The binder covers a largely helical surface on a PadR family transcriptional regulator from Chishuiella sp., where leucines, isoleucines and valines lie among polar and charged side chains. It is a minibinder of 69 residues that meets this surface with two helices.

Target sequence: MIDSQLYKGSLQPILLKLLQDNGKMYGYEMTQKIKLISNNQLEIKEGALYPALHKLEAQGIIEVEAEKIDGRIRKYYKLTEFGEKESVNRLQSIVNTLEQLQQLLQPQNI

Starting binder: SEIEEAIAAAFERLVREMERTIEMLEEAIERLERRPYPDESERRLLRMLRMMYQFFRVLLFFLMSYRDD

Computed backbone of the complex, before any changes:
């Protein structure tokens, strides 16, 4: 099982993929889906998940709506129209970072 | 839709570059493993590369599994 602190900078592509693929999701569904899809190798704790979701909401990439179900308030998350377009830019930025890492991994450097 | 196609293309590009990065991590790890009597900084770097390798493999599995479902 991989440490959740290693995921902090990398939660963004995971969350974007889930929301792009599933539309709206509740927070508890996200943690369960990530664990299921990764064959239990990724376990994102709620302490890492919700700050990442809050950051995306503050950036306008996702929106949150509250629902009352069985006397409990639950929040679901979905991509905004801006968030769909911005997802492309965010994924391209991650690709650029990977290309920089590839340069550091060249045989003349390691 | 056009935006859905753009997102899918961006994920495909990410998958390809992640595959390339994983391959280069494996090669770098092998180069470090062949060194006899590594010092402490070399052992620390090797541990870091191994952790990155394992993390990227799991992330790649996540990103690719969706397409096969």

All structures and binding effects here are computed rather than measured, and may be mistaken. Each candidate makes a few swaps in the parent, the best design so far. Residues belong to the binder unless marked as the target's.

## Candidate 1

Problem: Do L25E and L63I leave binding better or worse than the parent's?

Solution: Far worse, by prediction, so the parent stays. Leu25 in the first helix rests against target Leu105, whereas glutamate only grazes target Leu101 and Leu105. Neither residue at 63 makes steady contact, so the likelier cause is a charge beside those greasy leucines.

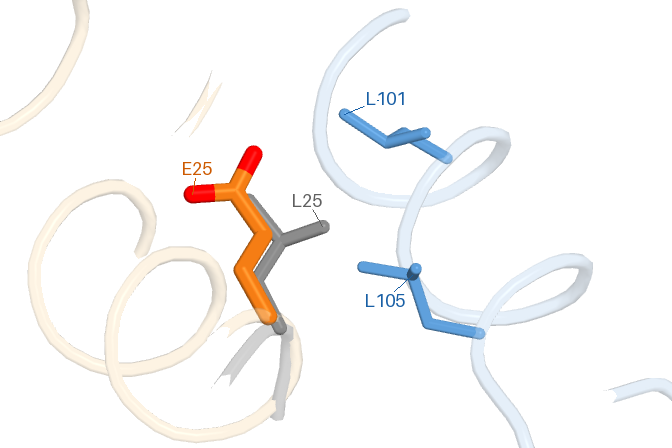
L25E near target Leu101 and Leu105, with the old side chain gray, the new one orange and target residues blue. In every panel, a dashed line is a polar contact in that particular model; only those that persist from model to model count as bonds in the text.

## Candidate 2

Problem: Where does the E4K, I7F, L59M variant land relative to the parent?

Solution: Above it in predicted binding, and it becomes the parent. In the first helix, Ile7 meets only target Gln20; phenylalanine also reaches target Leu16, Lys17, Ser87, Val88 and Leu91. The broad ring plausibly fills spare room, though Lys4 brushing target Gln20 and Met59 adding target Ser10 may contribute.

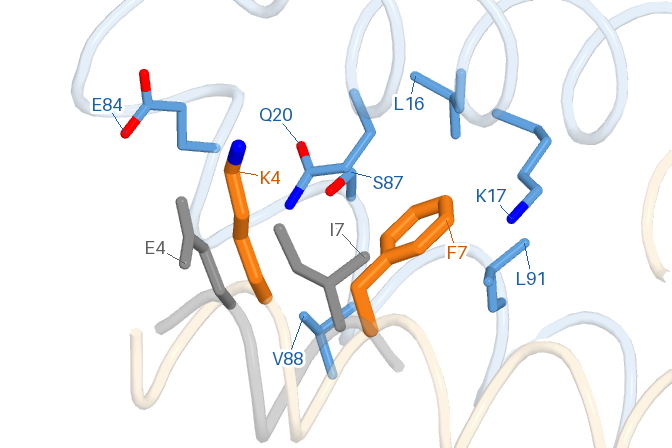
I7F and E4K with target Leu16, Lys17, Gln20, Val88 and Leu91.

## Candidate 3

Problem: Do R13P and V58I raise, lower or preserve binding?

Solution: They lower modelled binding and are dropped. Arg13 lies against target Val95 and forms a salt bridge with target Glu99. Proline loses the bridge and most of the packing, and may distort the first helix. Ile58's new contacts with target Gln41 and Leu42 do not rescue the pair.

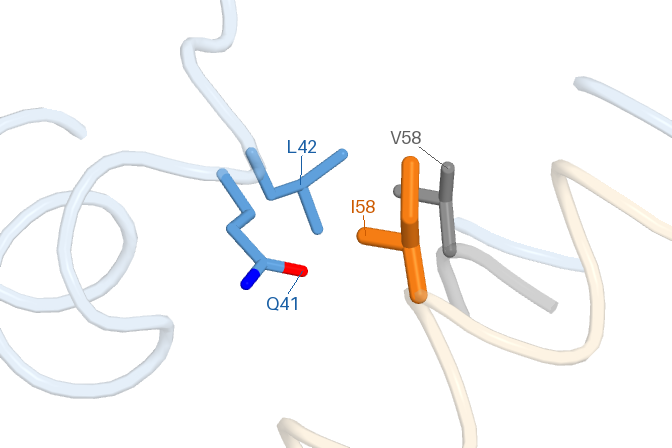
V58I beside target Gln41 and Leu42.

## Candidate 4

Problem: Does the R13K, T21S version improve on the parent?

Solution: No, predicted binding is on a par, and the parent stays. Lys13 keeps arginine's packing and salt bridge. Ser21 retains the hydrogen bond to target Gln102 but, lacking threonine's methyl group, leaves target Leu98 and Leu101, apparently at little cost.

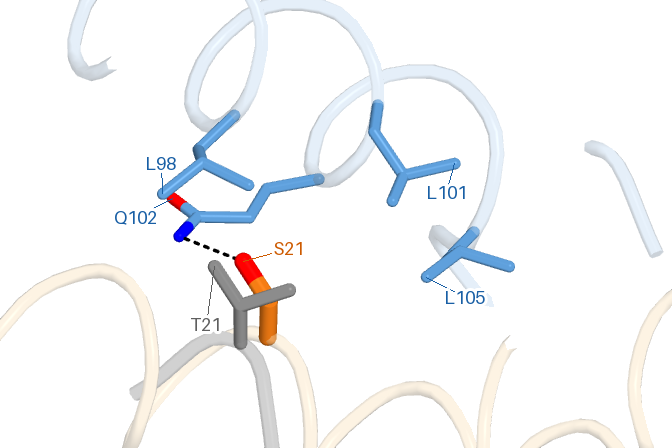
T21S with target Leu98, Leu101 and Gln102.

## Candidate 5

Problem: Is binding better or worse with A28P and S65I?

Solution: Neither; it is computed to be about equal, and neither swap is kept. Pro28 touches target Ile110 as alanine does, and Ile65 adds target Ser38 to its contact with target Ile37. Arg31 loses some hold near the target's chain end, so gains and losses may cancel.

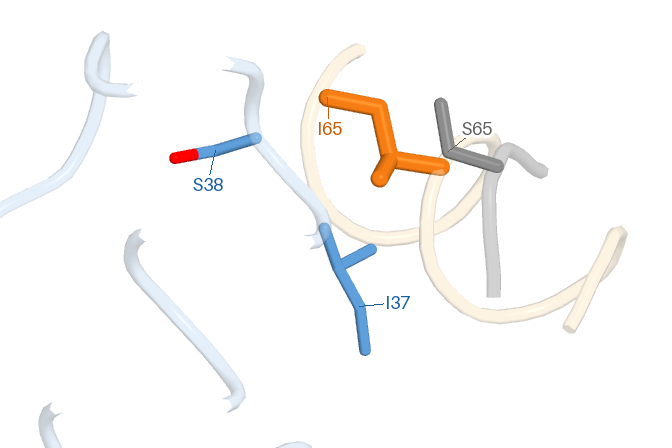
S65I beside target Ile37 and Ser38.

## Candidate 6

Problem: Where do M51E and F61M place the design relative to the parent?

Solution: Level with it in the prediction, so the parent stands. Both second-helix positions lose contact, Met51 its faint touch on target Asp3 and Phe61 its packing against target Ser38. Neither contact seems to bear much load.

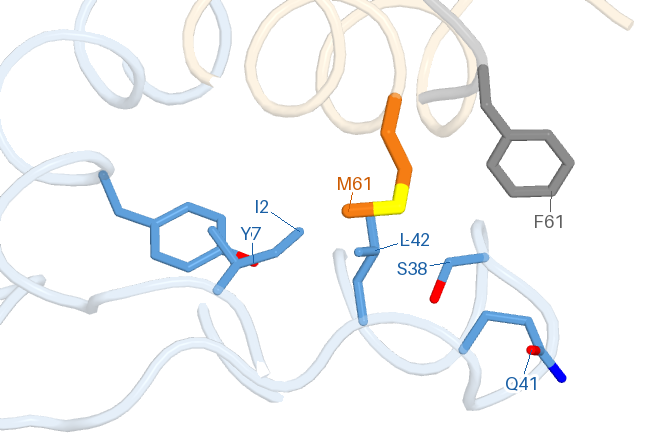
F61M near target Ser38, Gln41 and Leu42.

## Candidate 7

Problem: Is binding raised, lowered or preserved by F55D and Y66F?

Solution: Raised, by prediction, and both swaps carry forward. Without tyrosine's hydroxyl, Phe66 in the second helix adds target Ile14 and Ile34 to Leu18 and Ile37, a cluster that should suit a nonpolar ring. Asp68 gains a salt bridge to target Lys17. Asp55 gives up most of phenylalanine's contact with target Leu6 and Tyr7, so position 66 is the likelier source, though not tested alone.

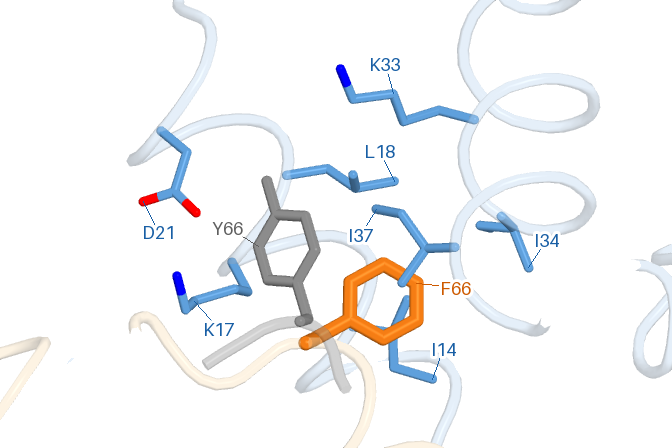
Y66F among target Ile14, Lys17, Leu18, Ile34 and Ile37.

## Candidate 8

Problem: Do F11E and A28L improve binding over the parent?

Solution: No, expected binding declines, and both are discarded. Phe11 in the first helix spans target Pro13, Lys17 and Leu91; glutamate keeps only the lysine, forming a salt bridge. That ion pair seems a poor trade for the ring's packing, even with Leu28 settling against target Leu105 and Ile110.

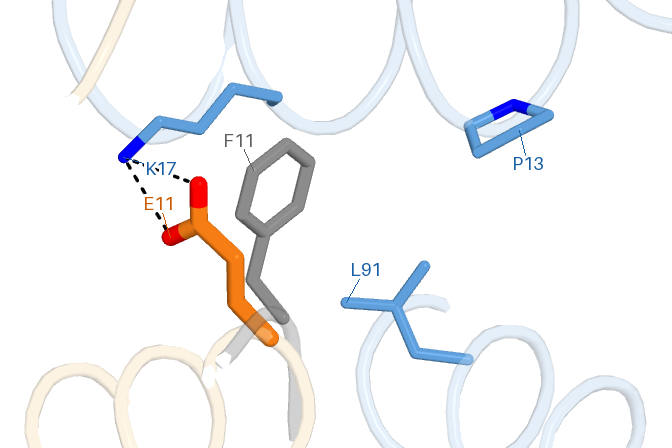
F11E with target Pro13, Lys17 and Leu91.

## Candidate 9

Problem: With A6S and R13H, does the binder hold the target more or less tightly than the parent does?

Solution: Neither; modelled binding looks about equal, and the parent remains. Ser6 still meets target Val88. His13 stays against target Val95 without the salt bridge to target Glu99, suggesting that the bridge is dispensable.

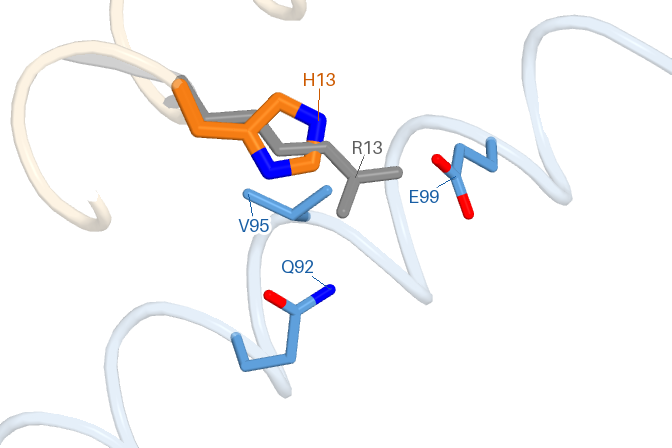
R13H near target Gln92, Val95 and Glu99.

## Candidate 10

Problem: Where does the D55N, F62D variant stand against the parent?

Solution: Above it in computed binding, making it the new parent. Phe62 in the second helix contacts target Tyr7, Ile14 and Leu42. Aspartate keeps target Leu42, adds target Leu6, and hydrogen-bonds to the target's Ser10 and Tyr7 backbone. Well-placed polar partners may repay the loss of a ring, although Asn55, now neutral and against target Tyr7, may share the credit.

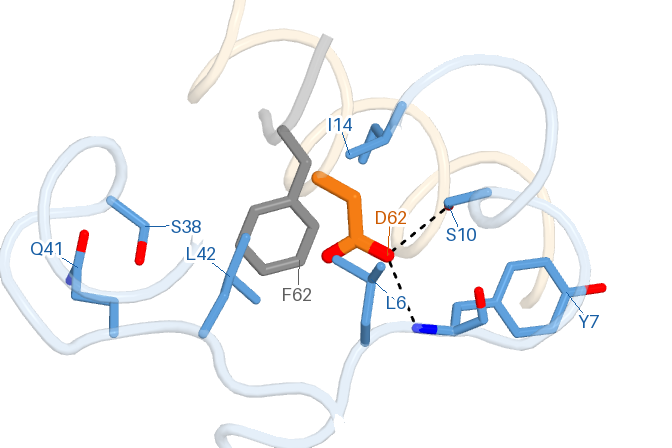
F62D with target Leu6, Tyr7, Ser10, Ile14 and Leu42.

## Candidate 11

Problem: Do M24Y, R31L and F56M raise, lower or preserve binding?

Solution: They preserve predicted binding and are not adopted. Tyr24 keeps methionine's partners, Leu31 forfeits arginine's hydrogen bonds to the backbone of target Leu105 and Ile110, and Met56 holds target Leu98 but releases target Leu101. The contacts do not explain why these losses cost so little.

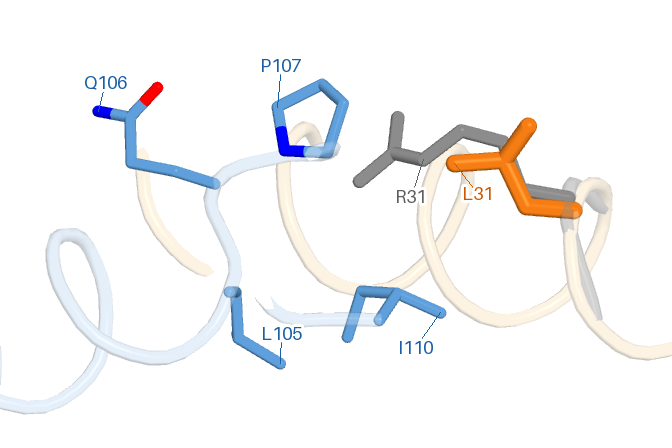
R31L near target Leu105, Pro107 and Ile110.

## Candidate 12

Problem: Does binding improve with I3L and M24Q?

Solution: No, it is modelled as much the same, so the parent stays. Leu3 lies against target Glu84 and Lys85 like its isomer. Gln24 keeps methionine's packing and adds a hydrogen bond to target Gln106, perhaps offset by the one Lys4 loses to target Gln20.

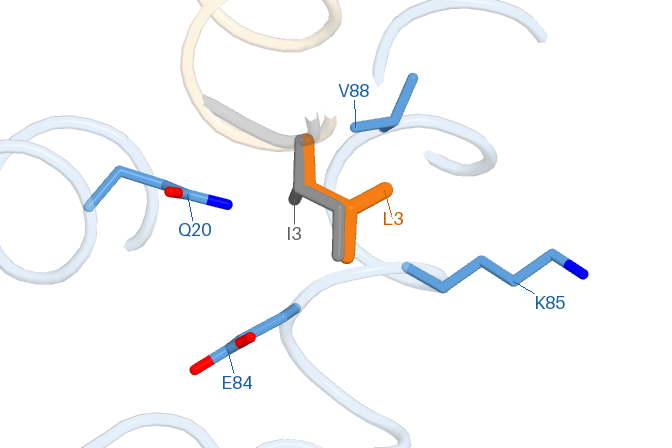
I3L beside target Glu84 and Lys85.

## Candidate 13

Problem: Do K4M, T21H and N55V leave binding stronger or weaker than the parent's?

Solution: Far weaker, by prediction, and none is kept. His21 makes its own contacts with target Leu98, Leu101 and Gln102, but neighbouring Glu17 and Arg20 lose contacts there, suggesting that the ring crowds a site sized for threonine or serine. Met4 also loses lysine's hydrogen bond to the backbone of target Gln20, while Val55 still meets target Tyr7. The blame cannot be apportioned.

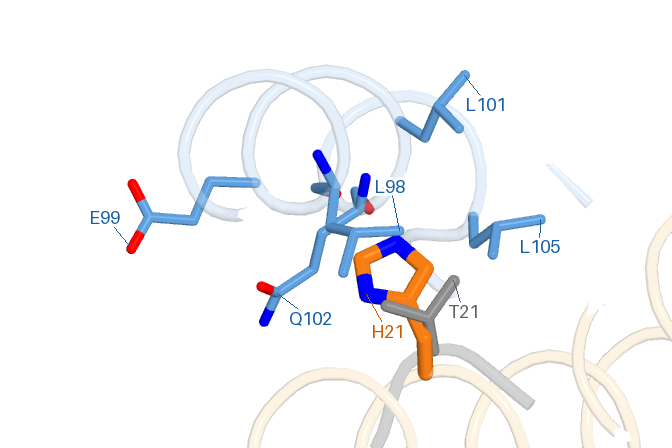
T21H among target Leu98, Leu101 and Gln102.

## Candidate 14

Problem: Where does the F7M, R13A, L25R variant land relative to the parent?

Solution: Far below it in expected binding, so the parent stands. Met7 falls short of target Val88 and Leu91, Ala13 loses the salt bridge and scarcely reaches target Val95, and Arg25 brings a charge beside target Leu105 while hardly touching it. Any of the three could contribute.

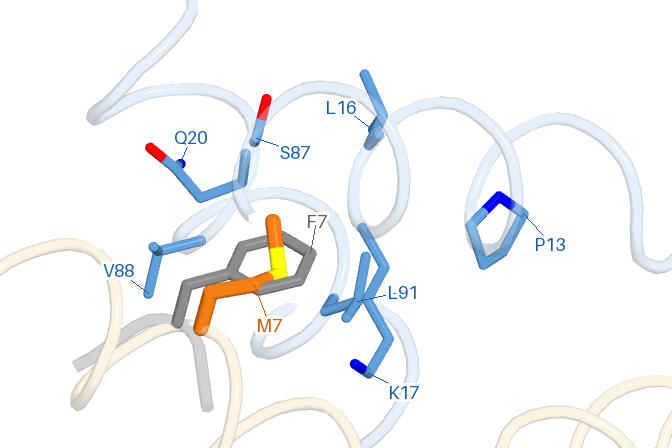
F7M with target Leu16, Lys17, Gln20, Val88 and Leu91.

## Candidate 15

Problem: Is binding raised, lowered or preserved by E17A, F61A and S65F?

Solution: Preserved, as computed, and the parent is unchanged. Ala17 loses a side-chain hydrogen bond to target Gln102 but removes a like charge near target Glu99. Phe65 picks up target Gln41 and Leu42 as position 61 leaves them. Both may be even trades.

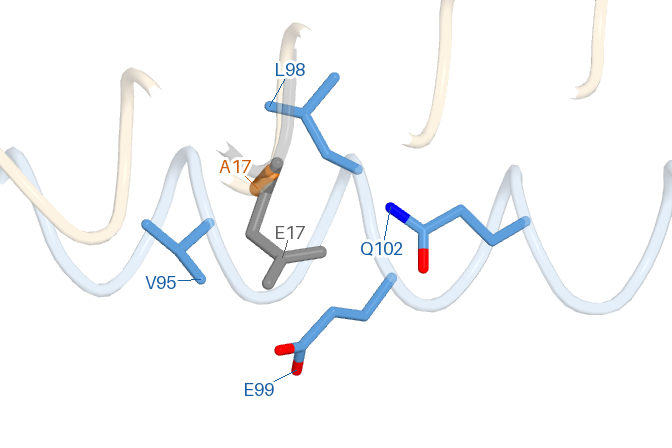
E17A near target Leu98, Glu99 and Gln102.

## Candidate 16

Problem: Does the E17H, F61L version improve on the parent?

Solution: No, predicted binding is on a par, and it is set aside. His17 keeps the hydrogen bonds to target Gln102 and rests against target Glu99 without glutamate's repulsion. Leu61 lets go of target Gln41 and Leu42, again suggesting a forgiving position.

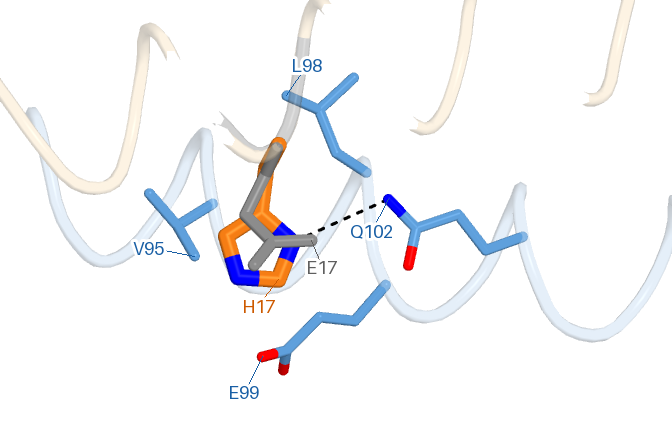
E17H with target Val95, Leu98, Glu99 and Gln102.

## Candidate 17

Problem: Is binding better or worse with L25M and F66K?

Solution: Worse, as modelled, so the parent stays. Met25 maintains the contact with target Leu105. Lys66 lies along target Lys17 and Ile37 but abandons target Ile14, Leu18 and Ile34. Vacating that nonpolar cluster and bringing two positive charges together probably explains the decline.

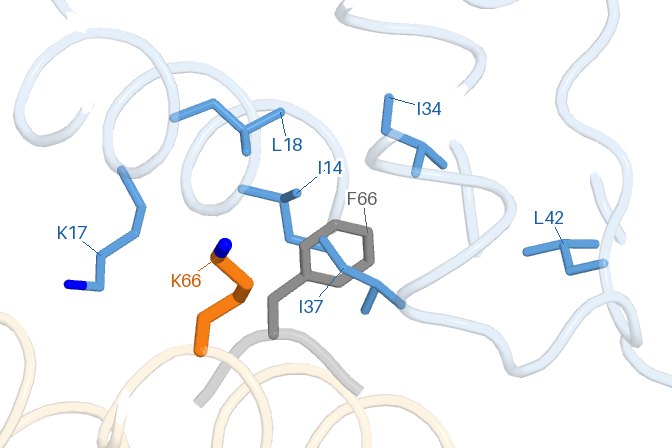
F66K among target Ile14, Lys17, Leu18, Ile34 and Ile37.

## Candidate 18

Problem: Where do L25V, L45M and S65T place the design relative to the parent?

Solution: On par in computed binding, and none carries forward. Met45 keeps target Ile110, and Thr65 adds target Ile37 and Leu42. Val25 only skims target Leu105, much as glutamate and arginine do, hinting that charge matters more here than looser packing.

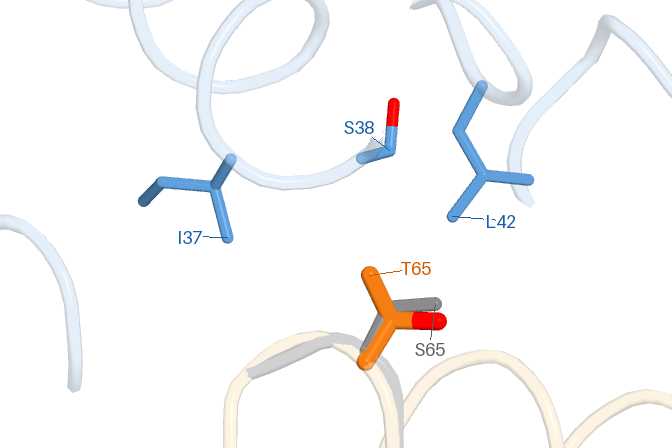
S65T beside target Ile37, Ser38 and Leu42.

## Candidate 19

Problem: Do T21S and D68N raise, lower or preserve binding?

Solution: They preserve expected binding, and the parent remains. Ser21 again sheds packing but keeps its hydrogen bond to target Gln102. In the binder's tail, Asn68 replaces the salt bridge to target Lys17 with a hydrogen bond and removes a like charge near target Asp21, plausibly a balanced exchange.

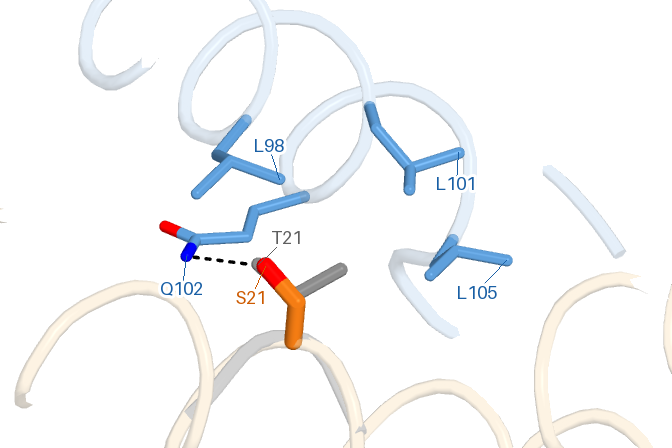
T21S near target Leu98, Leu101, Gln102 and Leu105.

## What the target asks for

The best design is candidate 10, predicted to bind far better than the start, with a confidently modelled interface. It carries E4K, I7F, F55N (by way of aspartate), L59M, F62D and Y66F.

Final binder: SEIKEAFAAAFERLVREMERTIEMLEEAIERLERRPYPDESERRLLRMLRMMYQNFRVMLFDLMSFRDD

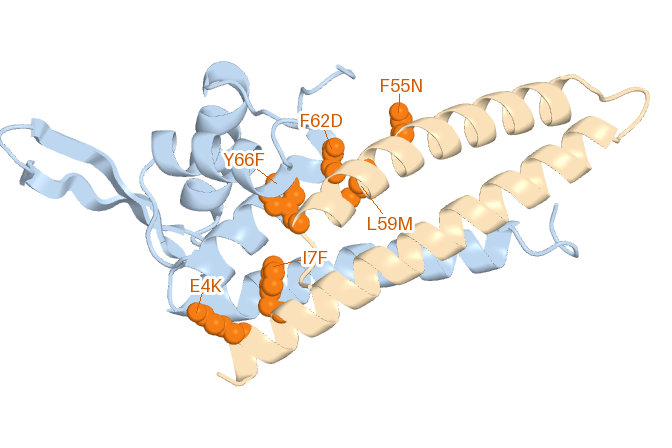
The final complex, with the target pale blue, the binder pale orange and side chains that differ from the start as orange spheres.

Because swaps always arrive together, each position's role is an inference. On the first helix, the predictions favor phenylalanines at 7 and 11, both bridging target Lys17 and Leu91. They also favor a small hydroxyl-bearing residue at 21 for target Gln102, and an uncharged, nonpolar one at 25 beside target Leu105. On the second helix, they favor phenylalanine at 66 against target Ile14, Leu18, Ile34 and Ile37, and aspartate at 62, accompanied by Asn55, to engage target Tyr7 and Ser10.

Positions 17, 24, 61 and 65 tolerate varied side chains, and 13 accepts lysine or histidine. The predictions argue against charge at 11, 25 or 66, bulk at 21, a smaller side chain at 7, and proline at 13.